# Reading an antibody interface with a sigma-70-like protein

The starting design is an antibody Fv set against a largely helical surface of a sigma-70-like protein from Dinghuibacter. All structures and binding outcomes here come from computation, not measurement.

Target: MKERNTHLLDVADVPEDTLISLMKAGETKAYRYFFWEYADYVNTLAHSLLSNPEDAQVVMQQIMRDVWTKRKTSWLKAPLKPFLYREVYRQCQPFLEGKRRASLLGRLFRP

Starting design: VH: QVQLLESGGKLVKPGGSLRLSCAASGFTFSDSQMIWIRQAPGKGLEWISYIYDDGDIAIYADSLMGRFTISRDNAKNSLYLQMNSLRTEDTAVYYCARGEILYVSLFFPDIAFDHWGQGTLVTVSS VL: DIVMTQSPLSLPVTPGEPASISCRSSQSRPPGFGLPDVEWYLQKPGQSPQLLIYLVSNRYSGVPDRFSGSGSGTDFTLKISRVEAEDAGVYYCMQDLLLLITFGGGTKVEIK

The predicted pose of the binder on its target:
């Protein structure tokens, strides 16, 4: 008997490679599932590095936008959590460098 | 300027086969998901099949029981429906439609079927 | 399988009066998908279907603002604030789930 999975994705175990392939093919529901599943993970990681909720949300939003806009490239790779961890670290660097530079300038121009 | 034109509908006998075509113009066909829908005379709309933009992934309504195959040729801007083991209940107007990605927000894309062809009539009768 | 049930099946309307069409899904979407993917289409006599509303409540380009969509969970509604003669036809709701697309049975709007 051939059965389609009639339960929706949050009860279905979608393999990560399948999720990536569906997003690559333009399936918007796969991207919305990805966002729902991973946005909080990405935001939490960025917040742990930056200690500023607004900056963490900027990094999270940029990564989630990149997932969709770069979906047809080889940039997004399984396993997803390690990939996203590396991307959070990389995209947080400009904020950390700006904070370090501002701190240096603060020492030069303030008591 | 988006145009979709179905062709190939004709009278066929039960058990026969038929291939429908949908010629697309006025948009980047290879970026669009495509769908076949049919409408039996005096009846409502029934989804048949859906194919993603590169043609590697396709899904089908259970009611077709593996008798229909969707395919696309992006170089020819064409969508196809191969119909086998035809039955009288397959008599319908067959429409192709384009899936367009519409954004509610930057993080909330949706696919909507914003352009439909005029349909091609398939009649299955002895 | 998921069934989309429309009501009423037939809706005679006096021009200028409001109309309301219901669509009910036999199952709700899970929380992981965000907003439900419910669309509304109009098929005027002798024509192909045309998109009115996508993602529950968003009007497609060129659709008059007298059309509005709403709903959540399993219950969705299309409203026409003041029906005009060109609004006659059959209205279909559609749910676009991953791996499954389902149309409602249709609601025929007739101008009286």
């Amino acid at each position: 008997m051939k059965e389609r999975n009639t339960h929706l994705l949050d009860v279905a175990d979608v393999p990560e490679d399948t999720l990536i392939s569906l997003m690559k093919a333009g399936e918007t529901k796969a991207y919305r599932y990805f966002f729902w599943e991973y946005a909080d993970y990405v935001n939490t990681l960025a917040h742990s590095l930056l200690s500023n909720p607004e900056d963490a949300q900027v990094v999270m939003q940029q990564i989630m936008r990149d997932v969709w806009t770069k979906r047809k490239t080889s940039w997004l790779k399984a396993p997803l959590k390690p990939f996203l961890y590396r991307e959070v670290y990389r995209q947080c660097q400009p904020f950390l460098e700006g904070k370090r530079r501002a701190s240096l300038l603060g020492r030069l121009f303030r008591p | 300027q988006v145009q979709l034109l179905e062709s190939g509908g004709k009278l066929v006998k039960p058990g026969g086969s038929l291939r429908l075509s949908c010629a697309a113009s006025g948009f980047t066909f290879s970026d669009s998901q495509m769908i076949w829908i049919r409408q039996a005379p005096g009846k409502g709309l029934e989804w048949i099949s859906y194919i993603y933009d590169d043609g590697d992934i396709a899904i089908y309504a259970d009611s077709l029981m593996g008798r229909f195959t969707i395919s696309r040729d992006n170089a020819k801007n064409s969508l196809y429906l191969q119909m086998n083991s035809l039955r009288t209940e397959d008599t319908a107007v067959y429409y192709c439609a384009r899936g367009e990605i519409l954004y509610v927000s930057l993080f909330f894309p949706d696919i909507a079927f914003d352009h439909w062809g005029q349909g091609t009539l398939v009649t299955v009768s002895s | 399988d998921i069934v989309m049930t429309q009501s009423p099946l037939s809706l005679p309307v006096t021009p200028g009066e409001p109309a309301s069409i219901s669509c009910r899904s036999s199952q709700s979407r899970p929380p992981g998908f965000g907003l439900p993917d419910v669309e509304w289409y109009l098929q005027k006599p002798g024509q192909s279907p045309q998109l009115l509303i996508y993602l529950v409540s968003n009007r497609y380009s060129g659709v008059p603002d007298r059309f509005s969509g709403s709903g959540s969970g399993t219950d969705f509604t299309l409203k026409i604030s003041r029906v005009e003669a060109e609004d006659a036809g059959v209205y279909y709701c559609m749910q676009d789930l991953l791996l499954l697309i389902t149309f409602g049975g249709g609601t025929k709007v007739e101008i009286k």

HC and LC mark the antibody's heavy and light chains; unmarked residues are the target's. Numbering runs sequentially along each chain.

In CDR-H3, HC Phe107 and HC Pro109 rest on the target's helices. HC Tyr52 hydrogen-bonds to Glu27, while aspartates from both chains pair with the target's Lys29 and Arg32.

## Trial 1

LC Leu98 lies against Leu9 and Glu27. Is it true that LC Leu98→Gly leaves predicted binding unaffected?

Yes, essentially, so the starting design remains the template, the best design so far. Glycine only grazes Lys29, but the pose shifts and contacts form elsewhere, perhaps offsetting the lost packing.

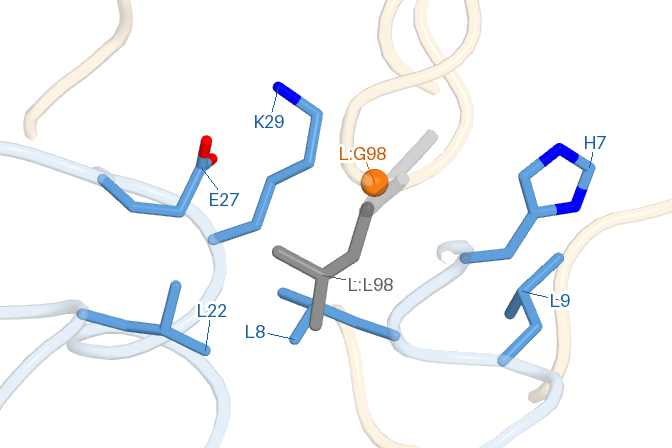
LC Leu98→Gly near Leu9, Glu27 and Lys29, with the old residue gray, the new one orange and the target blue. In every panel, a dashed line is a polar contact in that particular model; the description keeps to bonds found in a majority of the models.

## Trial 2

HC Tyr52 contacts Leu22, Ala25 and Glu27; HC Phe107 nestles among Phe35, Gln61, Met64 and Arg65; HC Asp110 pairs with Arg32. Would HC Tyr52→Met, HC Phe107→Trp and HC Asp110→Tyr together make the antibody bind any differently?

Yes, it is predicted to bind far more weakly, and the template stays. No reliable pose emerges, so contacts cannot explain the loss or single out a replacement.

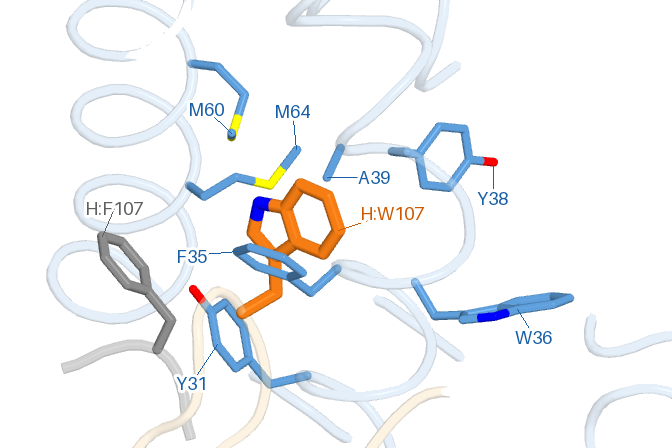
HC Phe107→Trp near Phe35 and Met64, with the variant laid onto the earlier pose.

## Trial 3

LC Leu98 still meets Leu9 and Glu27. What is your verdict on LC Leu98→Arg: a help, a hindrance or neither?

A predicted help, and the variant becomes the template. Arginine only brushes Leu9 and Asp10 here, though later models show a salt bridge to Asp10. Charge attraction, which glycine cannot offer, may explain the gain.

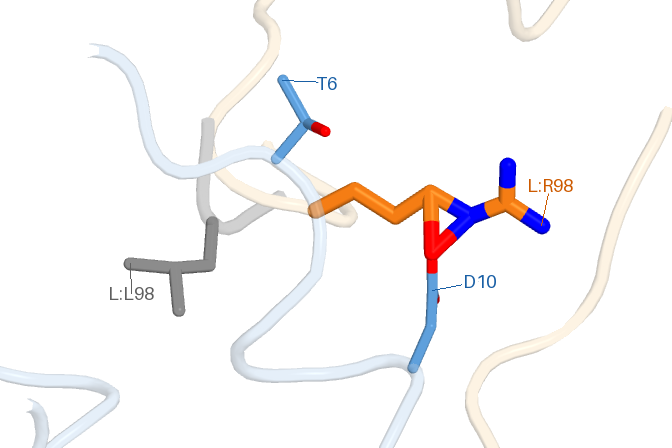
LC Leu98→Arg near Thr6 and Asp10, with the old binder laid onto the new pose.

## Trial 4

HC Tyr52 rests on Ala25 and Glu27, hydrogen-bonding to the latter. If the budget covers only improvements, does HC Tyr52→Met qualify?

It does not; predicted binding falls steeply, and tyrosine stays. Methionine touches both residues but loses the hydrogen bond, suggesting that the hydroxyl, and perhaps the rigid ring positioning it, matters here.

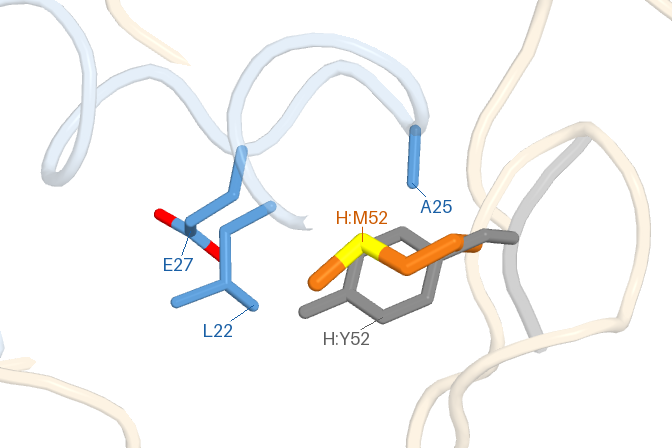
HC Tyr52→Met beside Leu22, Ala25 and Glu27.

## Trial 5

HC Pro109 sits against Thr28, Tyr31 and Trp68, its backbone hydrogen-bonded to Arg32. HC Ile111 touches Thr28, and LC Gly32 skims Trp36. Would a variant with HC Pro109→Phe, HC Ile111→Thr and LC Gly32→Arg bind less well than the template?

No, it is predicted to bind better, and all three replacements carry forward. HC Phe109 keeps proline's packing partners without the backbone bond, while HC Thr111 lightly touches Gly26 and Thr28. LC Arg32 lies along Tyr33 and Trp36, hydrogen-bonds to the Ala12 backbone and forms a salt bridge with Glu37. Both the ring's larger surface and arginine's reach may help, but this trial cannot divide the credit.

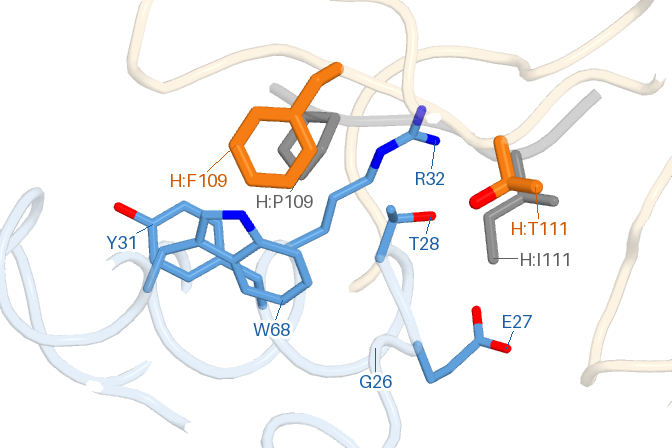
HC Pro109→Phe and HC Ile111→Thr near Thr28, Tyr31 and Trp68.

## Trial 6

LC Leu100 leans on His7. True or false: LC Leu100→Arg would boost affinity?

False; computed affinity stays about level, and the template is unchanged. Arginine finds no lasting partner, which suggests that the His7 contact contributes little.

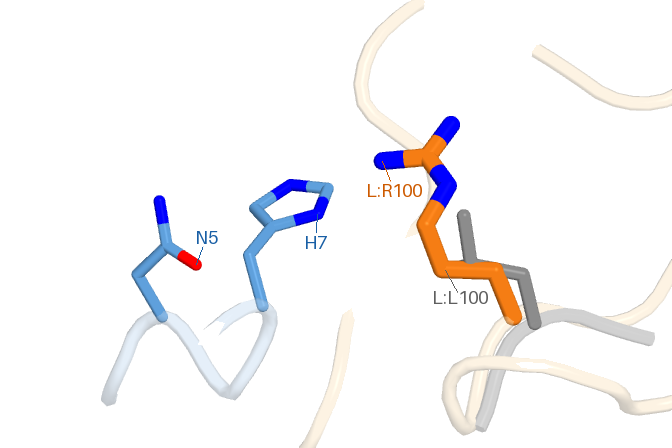
LC Leu100→Arg near Asn5 and His7.

## Trial 7

HC Phe107 contacts Phe35, Gln61, Met64 and Arg65; HC Phe109 contacts Thr28, Tyr31 and Trp68; LC Arg98 pairs with Asp10. Is it true that combining HC Phe107→Gly, HC Phe109→Leu and LC Arg98→Gln leaves binding unaffected?

No, modelled binding drops, so none is kept. HC Gly107 makes only glancing contacts, HC Leu109 retains the ring's neighbors, and LC Gln98 loses the salt bridge. Reduced packing and lost charge pairing could both contribute.

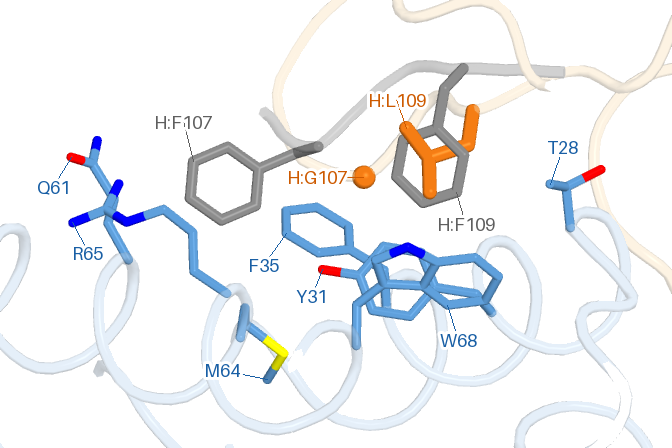
HC Phe109→Leu and HC Phe107→Gly among Tyr31, Phe35, Met64 and Trp68.

## Trial 8

HC Tyr52 hydrogen-bonds to Glu27, HC Ile57 just reaches Leu22 and Ala25, and LC Arg32 engages Ala12, Tyr33, Trp36 and Glu37. Would HC Tyr52→Leu, HC Ile57→Phe and LC Arg32→Gln together change binding?

Yes, it is expected to weaken, and the template stands. HC Phe57 settles onto Ser21, Leu22 and Ala25, but HC Leu52 lacks the hydrogen bond and LC Gln32 retains only Trp36. Those losses plausibly outweigh the added contacts, though no replacement is isolated.

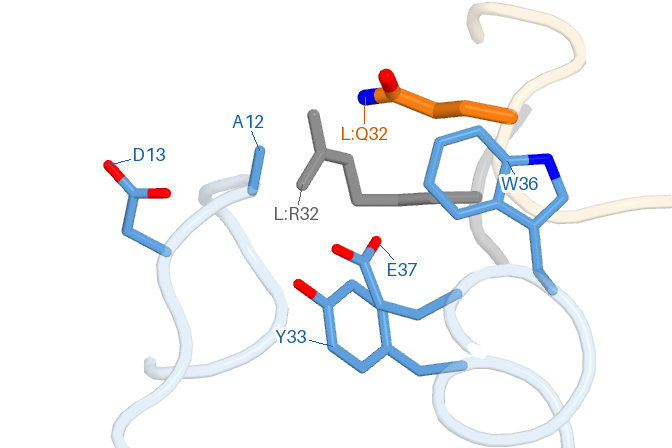
LC Arg32→Gln near Ala12, Tyr33, Trp36 and Glu37.

## Trial 9

HC Phe109 lies against Thr28, Tyr31 and Trp68. Is HC Phe109→Leu alone a help, a hindrance or neither?

A hindrance to predicted binding, so phenylalanine remains. Leucine meets the same residues and adds a backbone hydrogen bond to target Arg32, while salt bridges to Lys29 and Glu37 lapse elsewhere. A flat ring probably fits the aromatic Tyr31 and Trp68 better than a branched chain does.

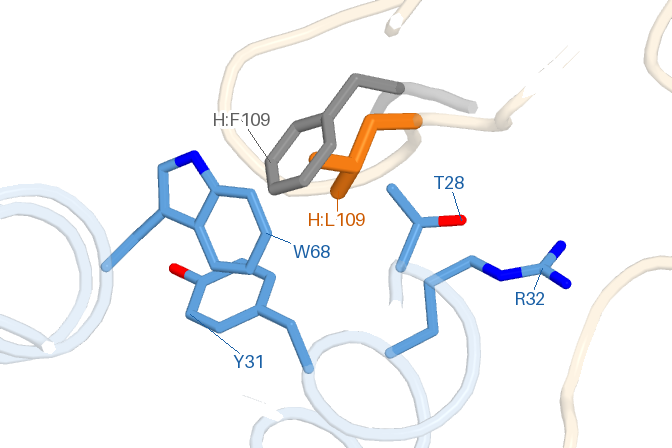
HC Phe109→Leu beside the target's Thr28, Tyr31, Arg32 and Trp68.

## Trial 10

HC Tyr103 hydrogen-bonds to Trp68. With funds only for stronger binders, does HC Tyr103→Glu make the cut?

It does not; computed binding goes down, and tyrosine is retained. Glutamate holds no stable contact with the target. Being shorter and charged, it may prefer water to the edge of Trp68.

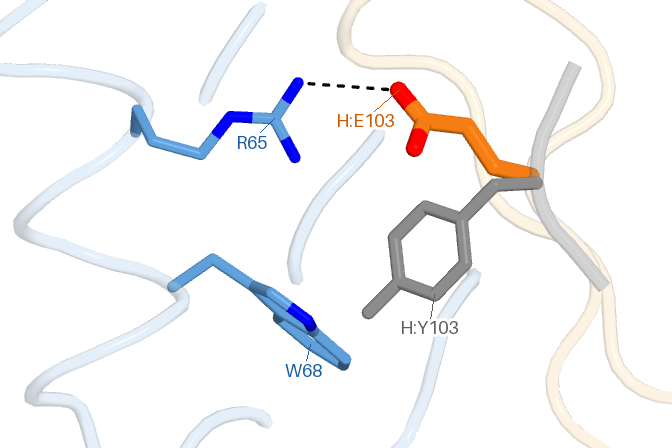
HC Tyr103→Glu near Arg65 and Trp68.

## Trial 11

HC Asp110 hydrogen-bonds to Thr28 and forms salt bridges with the target's Lys29 and Arg32. Would the HC Asp110→Thr variant bind less well?

No, it is predicted to bind better and becomes the template. Threonine merely grazes the target's Thr28 and Arg32, while HC Phe108 gains packing against that arginine. These contacts do not readily explain the gain. Since LC Asp37 also pairs with both basic residues, a second carboxylate may cost more to strip of water than it returns.

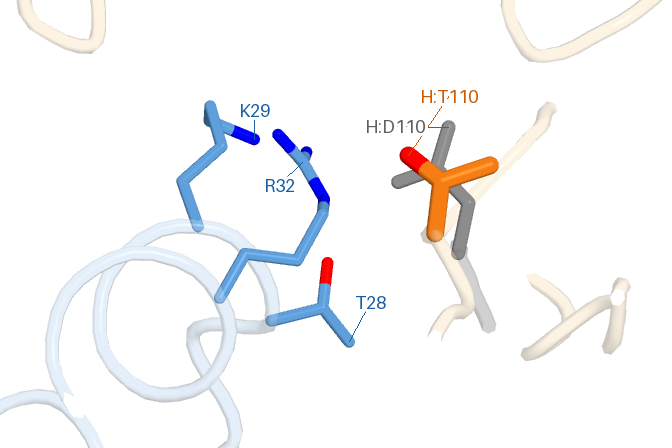
HC Asp110→Thr beside the target's Thr28, Lys29 and Arg32.

## Trial 12

LC Phe33 rests on the target's Arg32, Tyr33 and Trp36. True or false: LC Phe33→Thr would raise affinity?

False; predicted affinity is about the same, and the template holds. Threonine makes only faint contact with the target's Val11, Lys29, Arg32 and Tyr33, so this ring's packing appears dispensable.

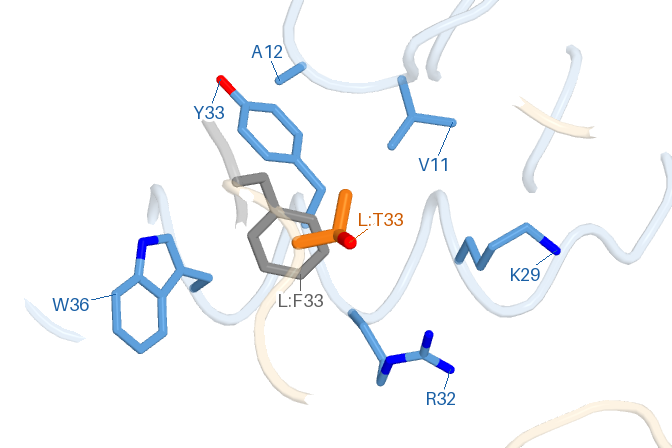
LC Phe33→Thr near the target's Val11, Arg32, Tyr33 and Trp36.

## Trial 13

HC Phe109 contacts Thr28, Tyr31 and Trp68, and now has a backbone hydrogen bond to target Arg32. Is it true that HC Phe109→Ile leaves binding unaffected?

No, predicted binding drops sharply, and phenylalanine stays. Isoleucine keeps all these contacts, so they do not explain the loss. As with leucine, the missing aromatic face is a likely cause, and branching next to the backbone may also strain the loop.

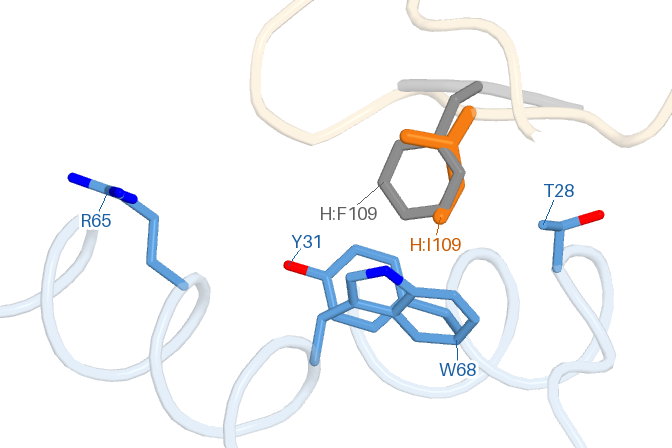
HC Phe109→Ile among Thr28, Tyr31, Arg65 and Trp68.

## Trial 14

HC Tyr50 skims Glu27; LC Phe33 covers the target's Arg32, Tyr33 and Trp36; LC Leu99 sits among Val11, Leu22, Glu27 and Lys29. Would HC Tyr50→Gly, LC Phe33→Val and LC Leu99→Ser together alter binding?

Yes, modelled binding weakens, and none is adopted. HC Gly50 loses touch with the target, LC Val33 keeps only Tyr33, and LC Ser99 scarcely reaches Lys29, which also loses its salt bridge to LC Asp37. Because threonine is tolerated in place of LC Phe33, the other replacements are likelier causes, though neither is tested alone.

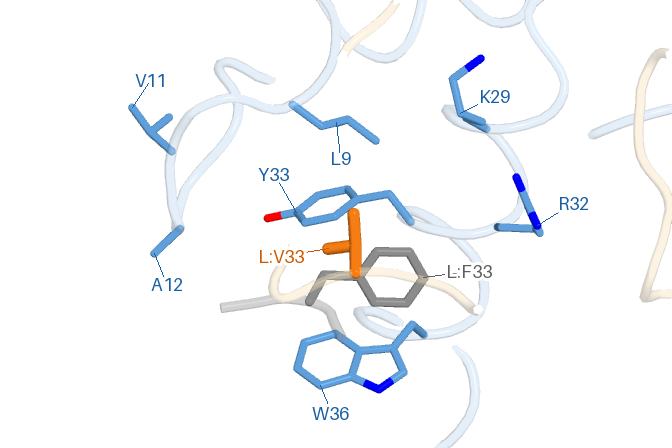
LC Phe33→Val near the target's Lys29, Arg32, Tyr33 and Trp36.

## What this target wants

The best design is the template from trial 11, predicted to bind far better than the start. It carries HC Pro109→Phe, HC Asp110→Thr, HC Ile111→Thr, LC Gly32→Arg and LC Leu98→Arg.

Final design: VH: QVQLLESGGKLVKPGGSLRLSCAASGFTFSDSQMIWIRQAPGKGLEWISYIYDDGDIAIYADSLMGRFTISRDNAKNSLYLQMNSLRTEDTAVYYCARGEILYVSLFFFTTAFDHWGQGTLVTVSS VL: DIVMTQSPLSLPVTPGEPASISCRSSQSRPPRFGLPDVEWYLQKPGQSPQLLIYLVSNRYSGVPDRFSGSGSGTDFTLKISRVEAEDAGVYYCMQDLRLLITFGGGTKVEIK

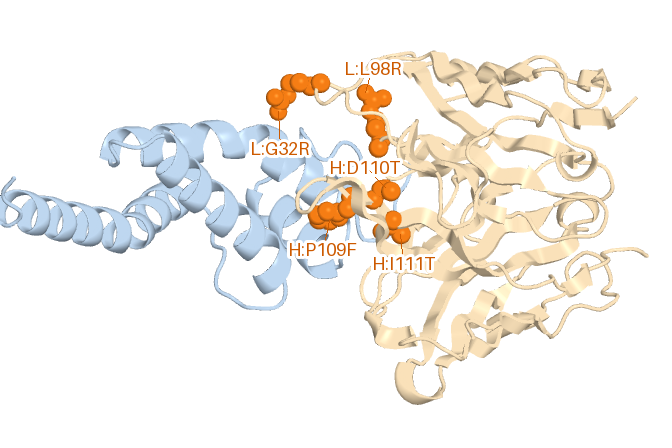
The final complex, with the target pale blue, the binder pale orange and side chains that differ from the start as orange spheres.

The predictions most clearly favor an aromatic ring at HC 109, against Tyr31 and Trp68, and a hydrogen-bonding tyrosine at HC 52, facing Glu27. They also favor arginine at LC 98, near Asp10, and neutral threonine over aspartate at HC 110, leaving LC Asp37 and LC Asp96 to meet the basic patch.

HC Phe107 by Phe35 and Met64, LC Leu99 by Val11 and Leu22, and LC Arg32 by Ala12 look worth keeping, although the evidence comes from combined replacements. LC 33 and LC 100 appear more tolerant.

The predictions disfavor aliphatic substitutes at HC 52 and HC 109, even when they touch the same neighbors, and glutamate at HC 103.